# Designing a minibinder against a sigma factor 70 region 4 domain

The target is an RNA polymerase sigma factor 70 region 4 type 2 domain-containing protein from Myxococcota.

Target sequence: MANDEVSPAVCTAEQLVDRHIQFIGRYLRNLGVPEADVEDAVQVVFVTATRKLASIERGAERAFLIAVAMRVASKSRRALGRRREVLDETLLDQRDPAPPPDELAAQRHARATLDTILNEMPLEFRSVLVLSDIEELRMAEIAALLGIPLGTASSRLRRAREDFHARVRRYQLTNGLRRHDEEQER

Starting binder: MKDKKIEELLDEFLESFKKSSSARRKLLRASPDDRDPGFKNYYLERIKFFESVLKKFENSSFPGDLFEELKELVKVNLKLVRYYFKEFLERNRR

Here is the predicted structure of the unmutated complex.
């Protein structure tokens, strides 16, 4: 029997990876980092944490990683904006016909729509929405992780939910009008 | 002189890291489905690279916090690549 085994008092860089890689990967994806970029984004987060390991206070490891992940996601969003501008200019001359309806195509369309909505939200709204509604963290923990007062975190979540629901309603109204027109023509 | 060798190892690591970091993105752009056999080779080559660099660090004995930090960077990168290789294999098992 392991008697008097001490919990690791020192957090090594490898322990940070073991404990947080799954969460950080999920968090970056939920912040809008494309799947193609997630591995590189995760690498940047943990390389940064390794280089600054001595600066990370005990118990603040997850907060540090989240702060780096936010900066990485912000850079990714700016790079995606530039990439989309170039792609949109090209696609304006190449319109695809509507795909035949099937369950897989509908699922891909719904996912693309959700991504579009989330990518247009301010990143700080998207972050608190992810931490609360996807990762199911309590407000006190979210406030600590983001380094903001509890009231600020609660207010931001409320506004983020309102922003998200308003965007969803606008999409539903546009999509509902399109389906209504198609049914009348038939 | 020993500091010079550590700097050369760091330069080798950083240069290979930059090239490897972009190589995966190009592969995904050419084949958005990550089931291409080129991904398996990418992960295996990255694992071999970090294992080789780690062995060089383990066969070297330099005093100081910089050497230990660089060794930790290599260990972290090896752990990350192994994690994503495992996920790639699990995804492609089905």
């Amino acid at each position: 029997m392991a008697n008097d085994e001490v919990s690791p008092a020192v957090c090594t860089a490898e322990q940070l990876v073991d404990r947080h890689i799954q969460f950080i990967g999920r968090y970056l994806r939920n912040l809008g980092v494309p799947e193609a970029d997630v591995e590189d984004a995760v690498q940047v987060v943990f390389v940064t944490a390794t280089r600054k390991l001595a600066s990370i206070e005990r118990g603040a490891e997850r907060a540090f990683l989240i702060a780096v992940a936010m900066r990485v996601a912000s850079k990714s969003r700016r790079a995606l904006g530039r990439r989309r501008e170039v792609l949109d200019e090209t696609l304006l001359d190449q319109r695809d016909p509507a795909p035949p309806p099937d369950e897989l195509a509908a699922q891909r369309h719904a996912r693309a729509t959700l991504d579009t909505i989330l990518n247009e939200m301010p990143l700080e709204f998207r972050s608190v929405l992810v931490l609360s509604d996807i990762e199911e963290l309590r407000m006190a923990e979210i406030a600590a992780l983001l380094g903001i007062p509890l009231g600020t975190a609660s207010s931001r979540l409320r506004r983020a939910r309102e922003d998200f629901h308003a965007r969803v309603r606008r999409y539903q109204l546009t999509n509902g009008l399109r389906r209504h027109d198609e049914e009348q023509e038939r | 002189m020993k500091d010079k060798k550590i700097e050369e190892l760091l330069d080798e690591f950083l240069e290979s890291f930059k090239k490897s970091s972009s190589a995966r993105r190009k592969l995904l752009r050419a084949s958005p489905d990550d089931r291409d056999p080129g991904f398996k080779n990418y992960y295996l080559e990255r694992i071999k690279f970090f294992e080789s660099v780690l062995k060089k660090f383990e066969n070297s004995s330099f005093p100081g916090d910089l050497f230990e930090e660089l060794k930790e960077l290599v260990k972290v990168n090896l752990k990350l690549v192994r994690y994503y290789f495992k996920e790639f294999l699990e995804r492609n098992r089905r």

All structures and binding effects here are model predictions, so experiments could tell a different story.

## Trial 1: L73V

The L73V variant shows essentially unchanged predicted binding. On binder helix 3, L73 rests against target V47, T50 and R51. The shorter valine keeps the first two, while binder V76 picks up target F46 and T50, which may offset losing R51. The starting design remains the running best.

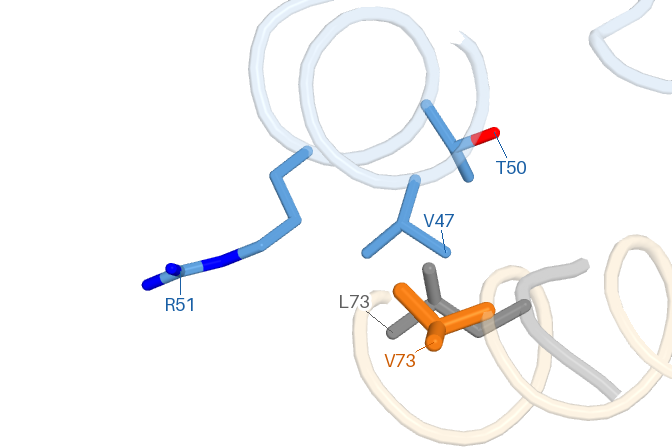
L73V with target V47, T50 and R51, showing the old side chain in gray, the new one in orange and target residues in blue. In every panel, a dashed line is a polar contact in that particular model; the discussion ignores those that don't recur across predictions.

## Trial 2: F39L

In simulations of the complex, the F39L variant is predicted to bind more favorably than the running best. Neither side chain at this position on binder helix 2 makes lasting contact with the target, but binder R24 gains a salt bridge to target D40. The effect is probably indirect, perhaps through how the binder's helices settle together. F39L is carried forward.

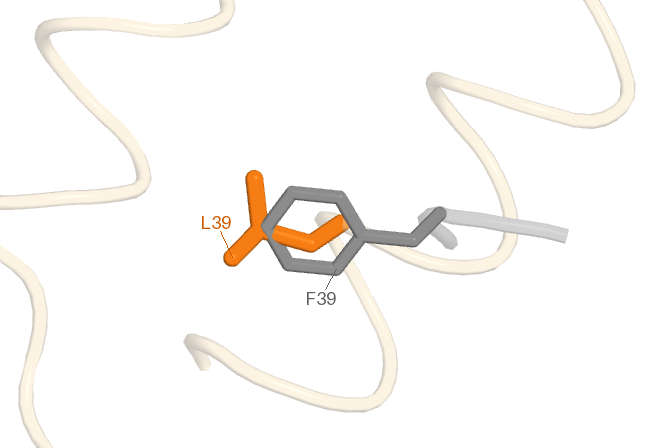
F39L, with no target residue near enough to draw.

## Trial 3: R24Y/K79R

In silico, the R24Y/K79R variant's predicted affinity falls far below the running best. On binder helix 1, R24 forms salt bridges with target E39 and D40 and hydrogen-bonds to the backbone of A36; the uncharged tyrosine keeps none of this. On helix 3, K79 lies against target E14 and V17 and pairs with D18, whereas R79 meets target P99 and Q107 because the binder docks differently. Either substitution could drive that shift, and both are dropped.

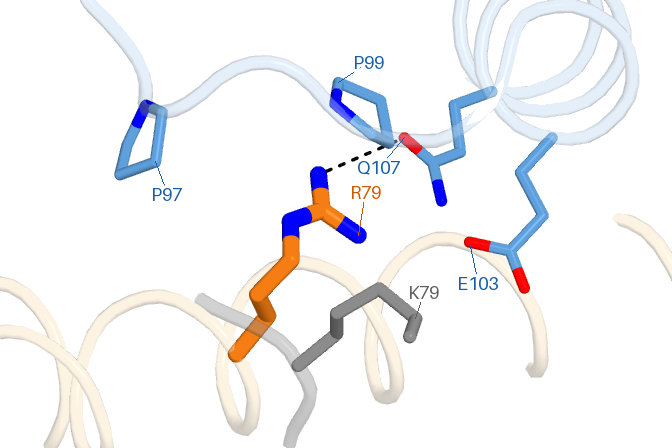
K79R with target P97, P99, E103 and Q107, with the old binder laid onto the new pose.

## Trial 4: L28I/L80T

Basically, L28I/L80T pushes predicted binding sharply downward. Binder L28 normally touches target A36, and L80 nestles among target V17, I21, Q43 and F46. The binder changes pose, and neither replacement holds a contact. A small, polar threonine seems ill suited to that mostly hydrophobic patch, though L28I may contribute too. Neither is kept.

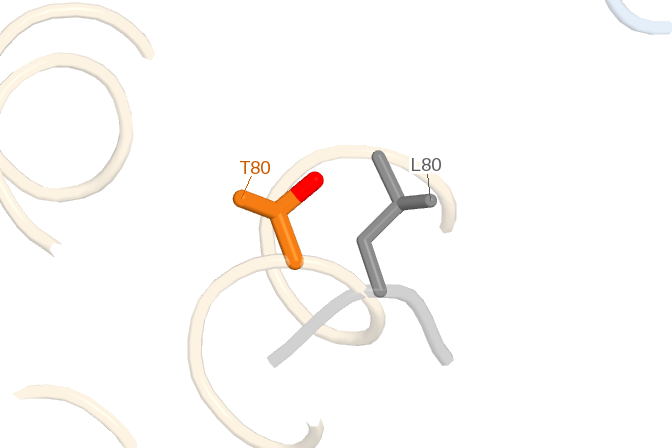
L80T, with the old binder laid onto the new pose and no target residue close enough to show.

## Trial 5: E69Q/Y83L

The modelled interaction between the target and the E69Q/Y83L variant suffers badly. Both positions are on binder helix 3. E69 has a salt bridge to target R51, which neutral glutamine trades for packing and a hydrogen bond to that residue's backbone. Y83 lies against target I21 and Q22, while leucine only grazes V17 and I21. Lost charge pairing, thinner packing or both could be responsible, and the pair is discarded.

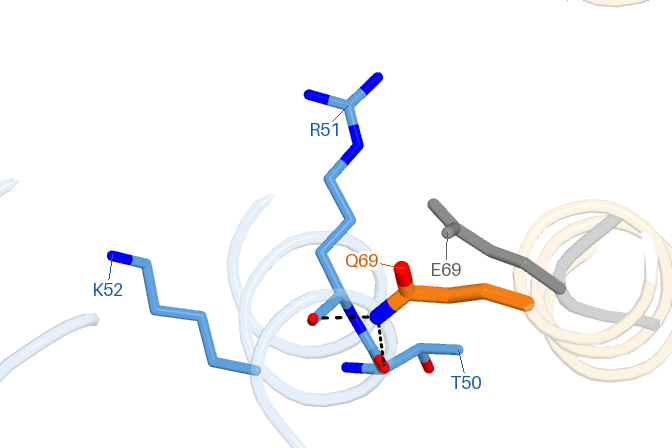
E69Q with target T50, R51 and K52.

## Trial 6: E45D

The E45D variant shows about the same predicted binding as the running best. This position on binder helix 2 has no persistent target contact with either residue, so shortening the side chain while keeping its charge appears to matter little. E45 stays.

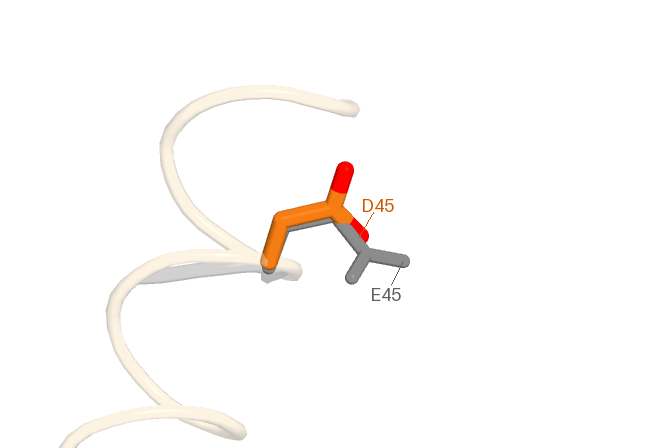
E45D, with no target residue within drawing range.

## Trial 7: R29K/Y43E

In the modelled complex, the R29K/Y43E variant is predicted to bind far less favorably than the running best. Binder position 29 holds no contact either way. On helix 2, binder Y43 leans on target E39 and hydrogen-bonds to it, and glutamate replaces that with two negative charges close together. Binder R24 also loses its bridge to target D40, although binder E87 gains one to target R29. Losing the tyrosine is the likelier cause, but it is not tested alone here. Both substitutions are dropped.

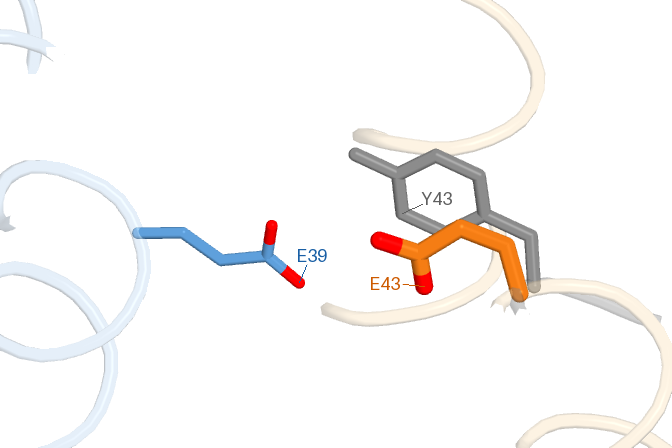
Y43E with target E39.

## Trial 8: S21K

The S21K variant's computed affinity is on par with the running best. On binder helix 1, S21 hydrogen-bonds to target D40. Lysine rests against D40 instead but forms no salt bridge, so adding a positive charge near an acid brings no evident gain here. S21 stays.

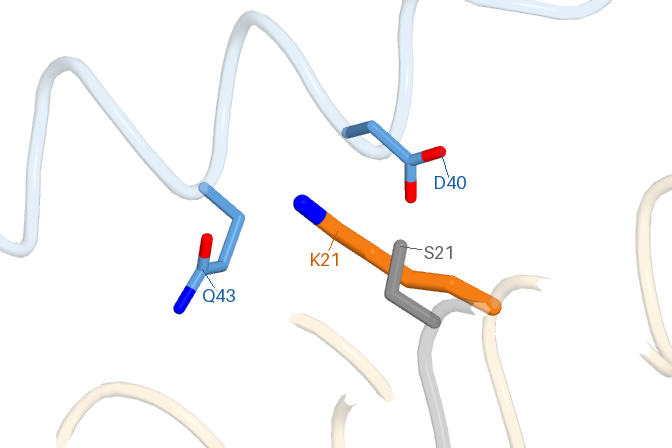
S21K with target D40 and Q43.

## Trial 9: Y43M/E72D

Basically, Y43M/E72D sends predicted binding a long way down. Methionine at binder position 43 keeps neither the tyrosine's hydrogen bond nor its packing with target E39. On helix 3, binder E72 sits near the like-charged target E14, while the shorter aspartate touches target A13 instead. That exchange looks harmless, so suspicion falls on Y43M, though the pair cannot settle it. Neither is kept.

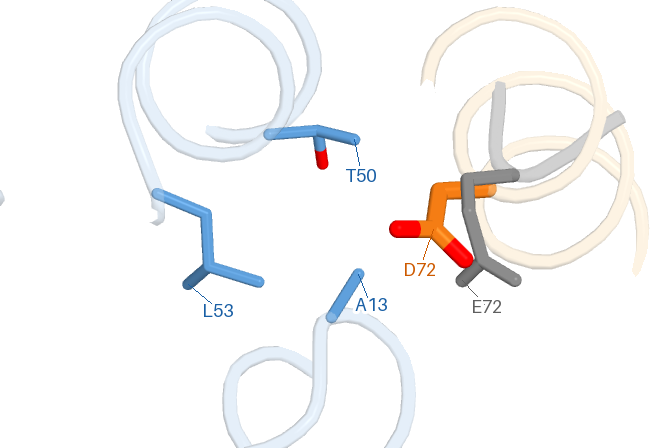
E72D with target A13, T50 and L53.

## Trial 10: E87D

The predicted interaction between the target and the E87D variant is largely unaffected. E87, on binder helix 3, only brushes target R29, and aspartate loses even that. Such a marginal contact apparently costs little to give up. The running best keeps E87.

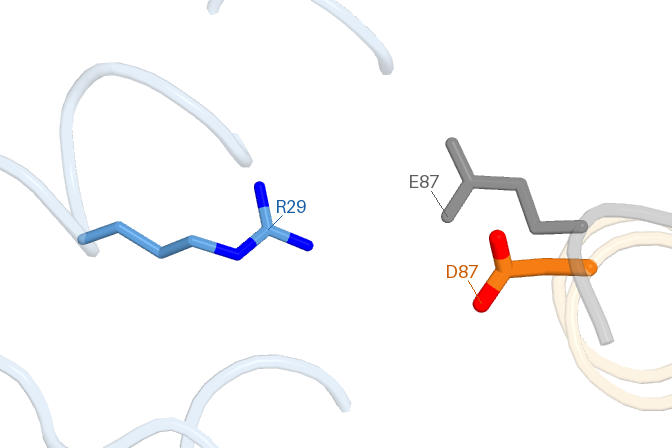
E87D with target R29.

## Trial 11: Y43W

The Y43W variant shows much poorer predicted binding. No reliable docking arrangement emerges, so the tryptophan's contacts cannot be read. It is bulkier than tyrosine and lacks its hydroxyl. Together with the glutamate and methionine variants, this suggests that binder position 43 needs tyrosine's particular shape and hydrogen bond to target E39. Y43 stays.

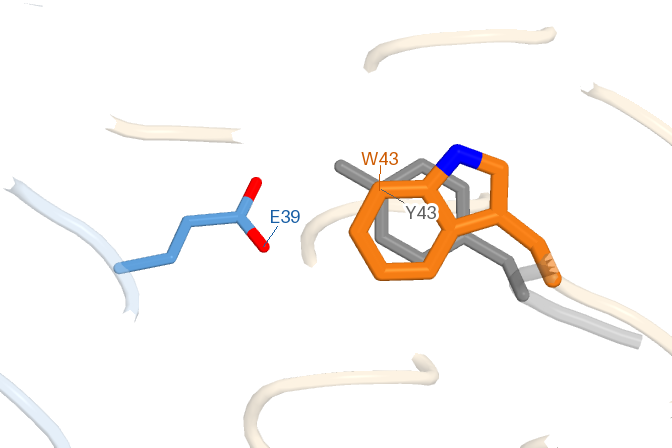
Y43W with target E39, with the variant laid onto the earlier design's pose.

## Trial 12: Y84L

In simulations, the Y84L variant is expected to bind much less favorably than the running best. On binder helix 3, Y84 covers target E39 and V42, but leucine reaches only E39. Binder N77 also loses its hydrogen bond to target Q43, and binder R91 comes close to the like-charged target R29. The ring may help seat this stretch of helix, so that removing it disturbs its neighbors. Y84L is discarded.

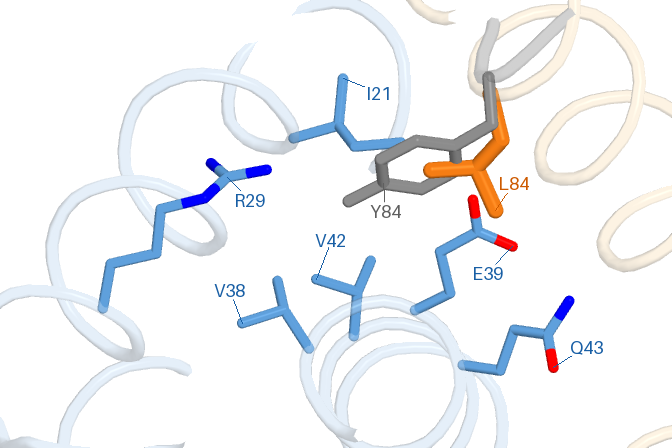
Y84L with target I21, R29, V38, E39, V42 and Q43.

## Trial 13: R25K/Y84F

In silico, the R25K/Y84F variant's predicted affinity improves over the running best. On binder helix 1, R25 pairs with target D40 alone, whereas lysine bridges both D37 and D40. Phenylalanine at binder position 84 keeps the packing on target E39 and V42, so the hydroxyl seems dispensable. Binder E87 also gains a salt bridge to target R29. The credit cannot be divided between the substitutions, and both join F39L in the running best.

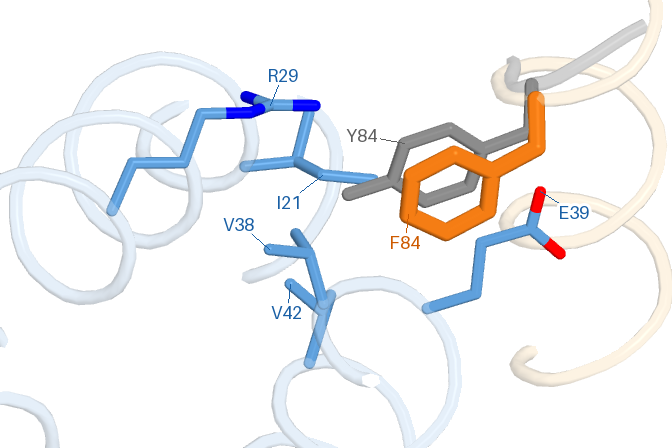
Y84F with target I21, R29, V38, E39 and V42.

## Trial 14: F17H/F84R

Basically, F17H/F84R drives predicted binding steeply downward. At binder position 17 on helix 1, histidine keeps the phenylalanine's contact with target Q43 and adds a hydrogen bond. Arginine at binder position 84 gains a salt bridge to target E39, but loses V42 and approaches the positive target R29. Binder E87 loses its bridge to that same R29, and binder V76 loses target V17.

As with Y84L, losing the ring coincides with losing target V42, which points toward F84R without clearing F17H. Both are dropped.

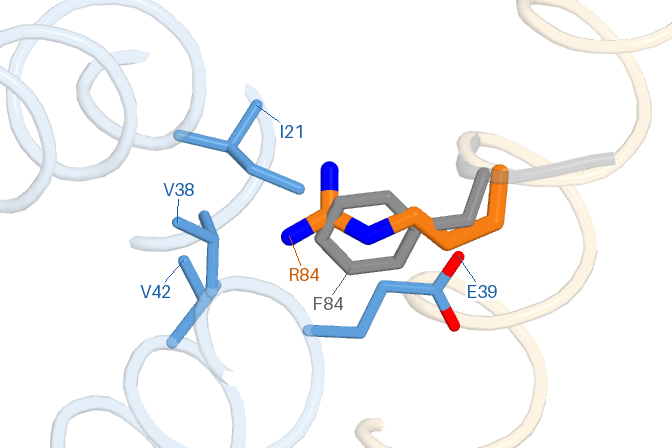
F84R with target I21, V38, E39 and V42.

## Trial 15: E7Q/F17M

The computed interaction between the target and the E7Q/F17M variant barely changes. Position 7 on binder helix 1 holds no target contact with either residue. Methionine at binder position 17 still rests on target Q43 and also reaches V47, while binder V76 loses target T50. A flexible hydrophobic chain seems able to stand in for this ring, but the running best stays as it is.

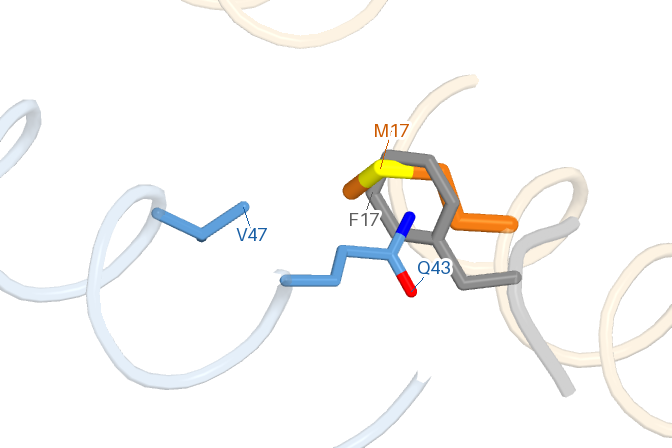
F17M with target Q43 and V47.

## Trial 16: E72D

The E72D variant shows no real change in predicted binding. The binder's aspartate again touches target A13 and avoids the glutamate's closeness to target E14, with no evident benefit. This strengthens the inference that Y43M caused the loss in trial 9, although the background now includes R25K/Y84F. E72 stays.

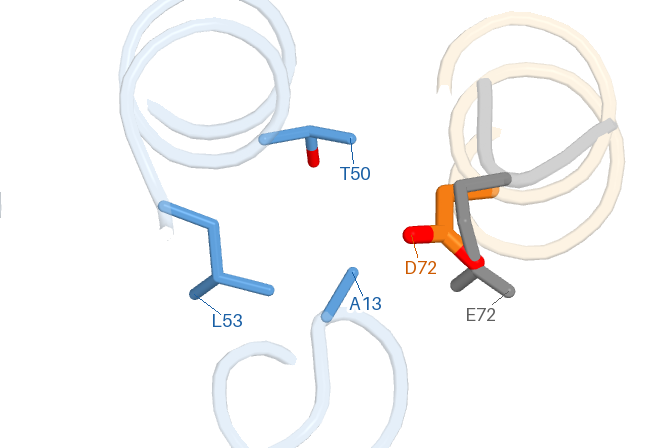
E72D with target A13, T50 and L53.

## What the predictions favor

The best design overall carries R25K/F39L/Y84F. It is predicted to bind far better than the starting design, with a confidently modelled interface.

Final binder: MKDKKIEELLDEFLESFKKSSSARKKLLRASPDDRDPGLKNYYLERIKFFESVLKKFENSSFPGDLFEELKELVKVNLKLVRYFFKEFLERNRR

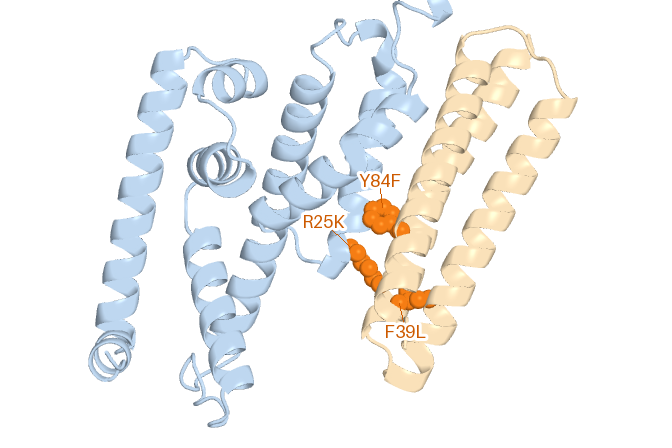
The final complex, with the target in pale blue, the binder in pale orange and side chains that differ from the start as orange spheres.

The predictions favor positive side chains on binder helix 1, with R24 and K25 facing the target's acidic D37, E39 and D40. On helix 2, they favor tyrosine at position 43 against target E39, and leucine at 39, apparently for indirect reasons.

Binder helix 3 supplies most of the hydrophobic packing: L73 and V76 on the target surface spanning A13, V17, V47 and T50, L80 on target V17, I21 and F46, Y83 on target I21, and an aromatic ring at 84 on target V42. Around these, binder N77 hydrogen-bonds to target Q43, and binder E69, K79 and E87 pair with target R51, D18 and R29, respectively. The evidence for binder positions 24, 25, 69, 79, 80 and 83 comes only from paired substitutions, so it is less certain.

Binder positions 7, 17, 21, 45, 72, 73 and 87 tolerate at least one replacement without a clear predicted gain. The predictions argue against replacing Y43, removing the ring at 84, or giving up hydrophobic packing for a new polar contact.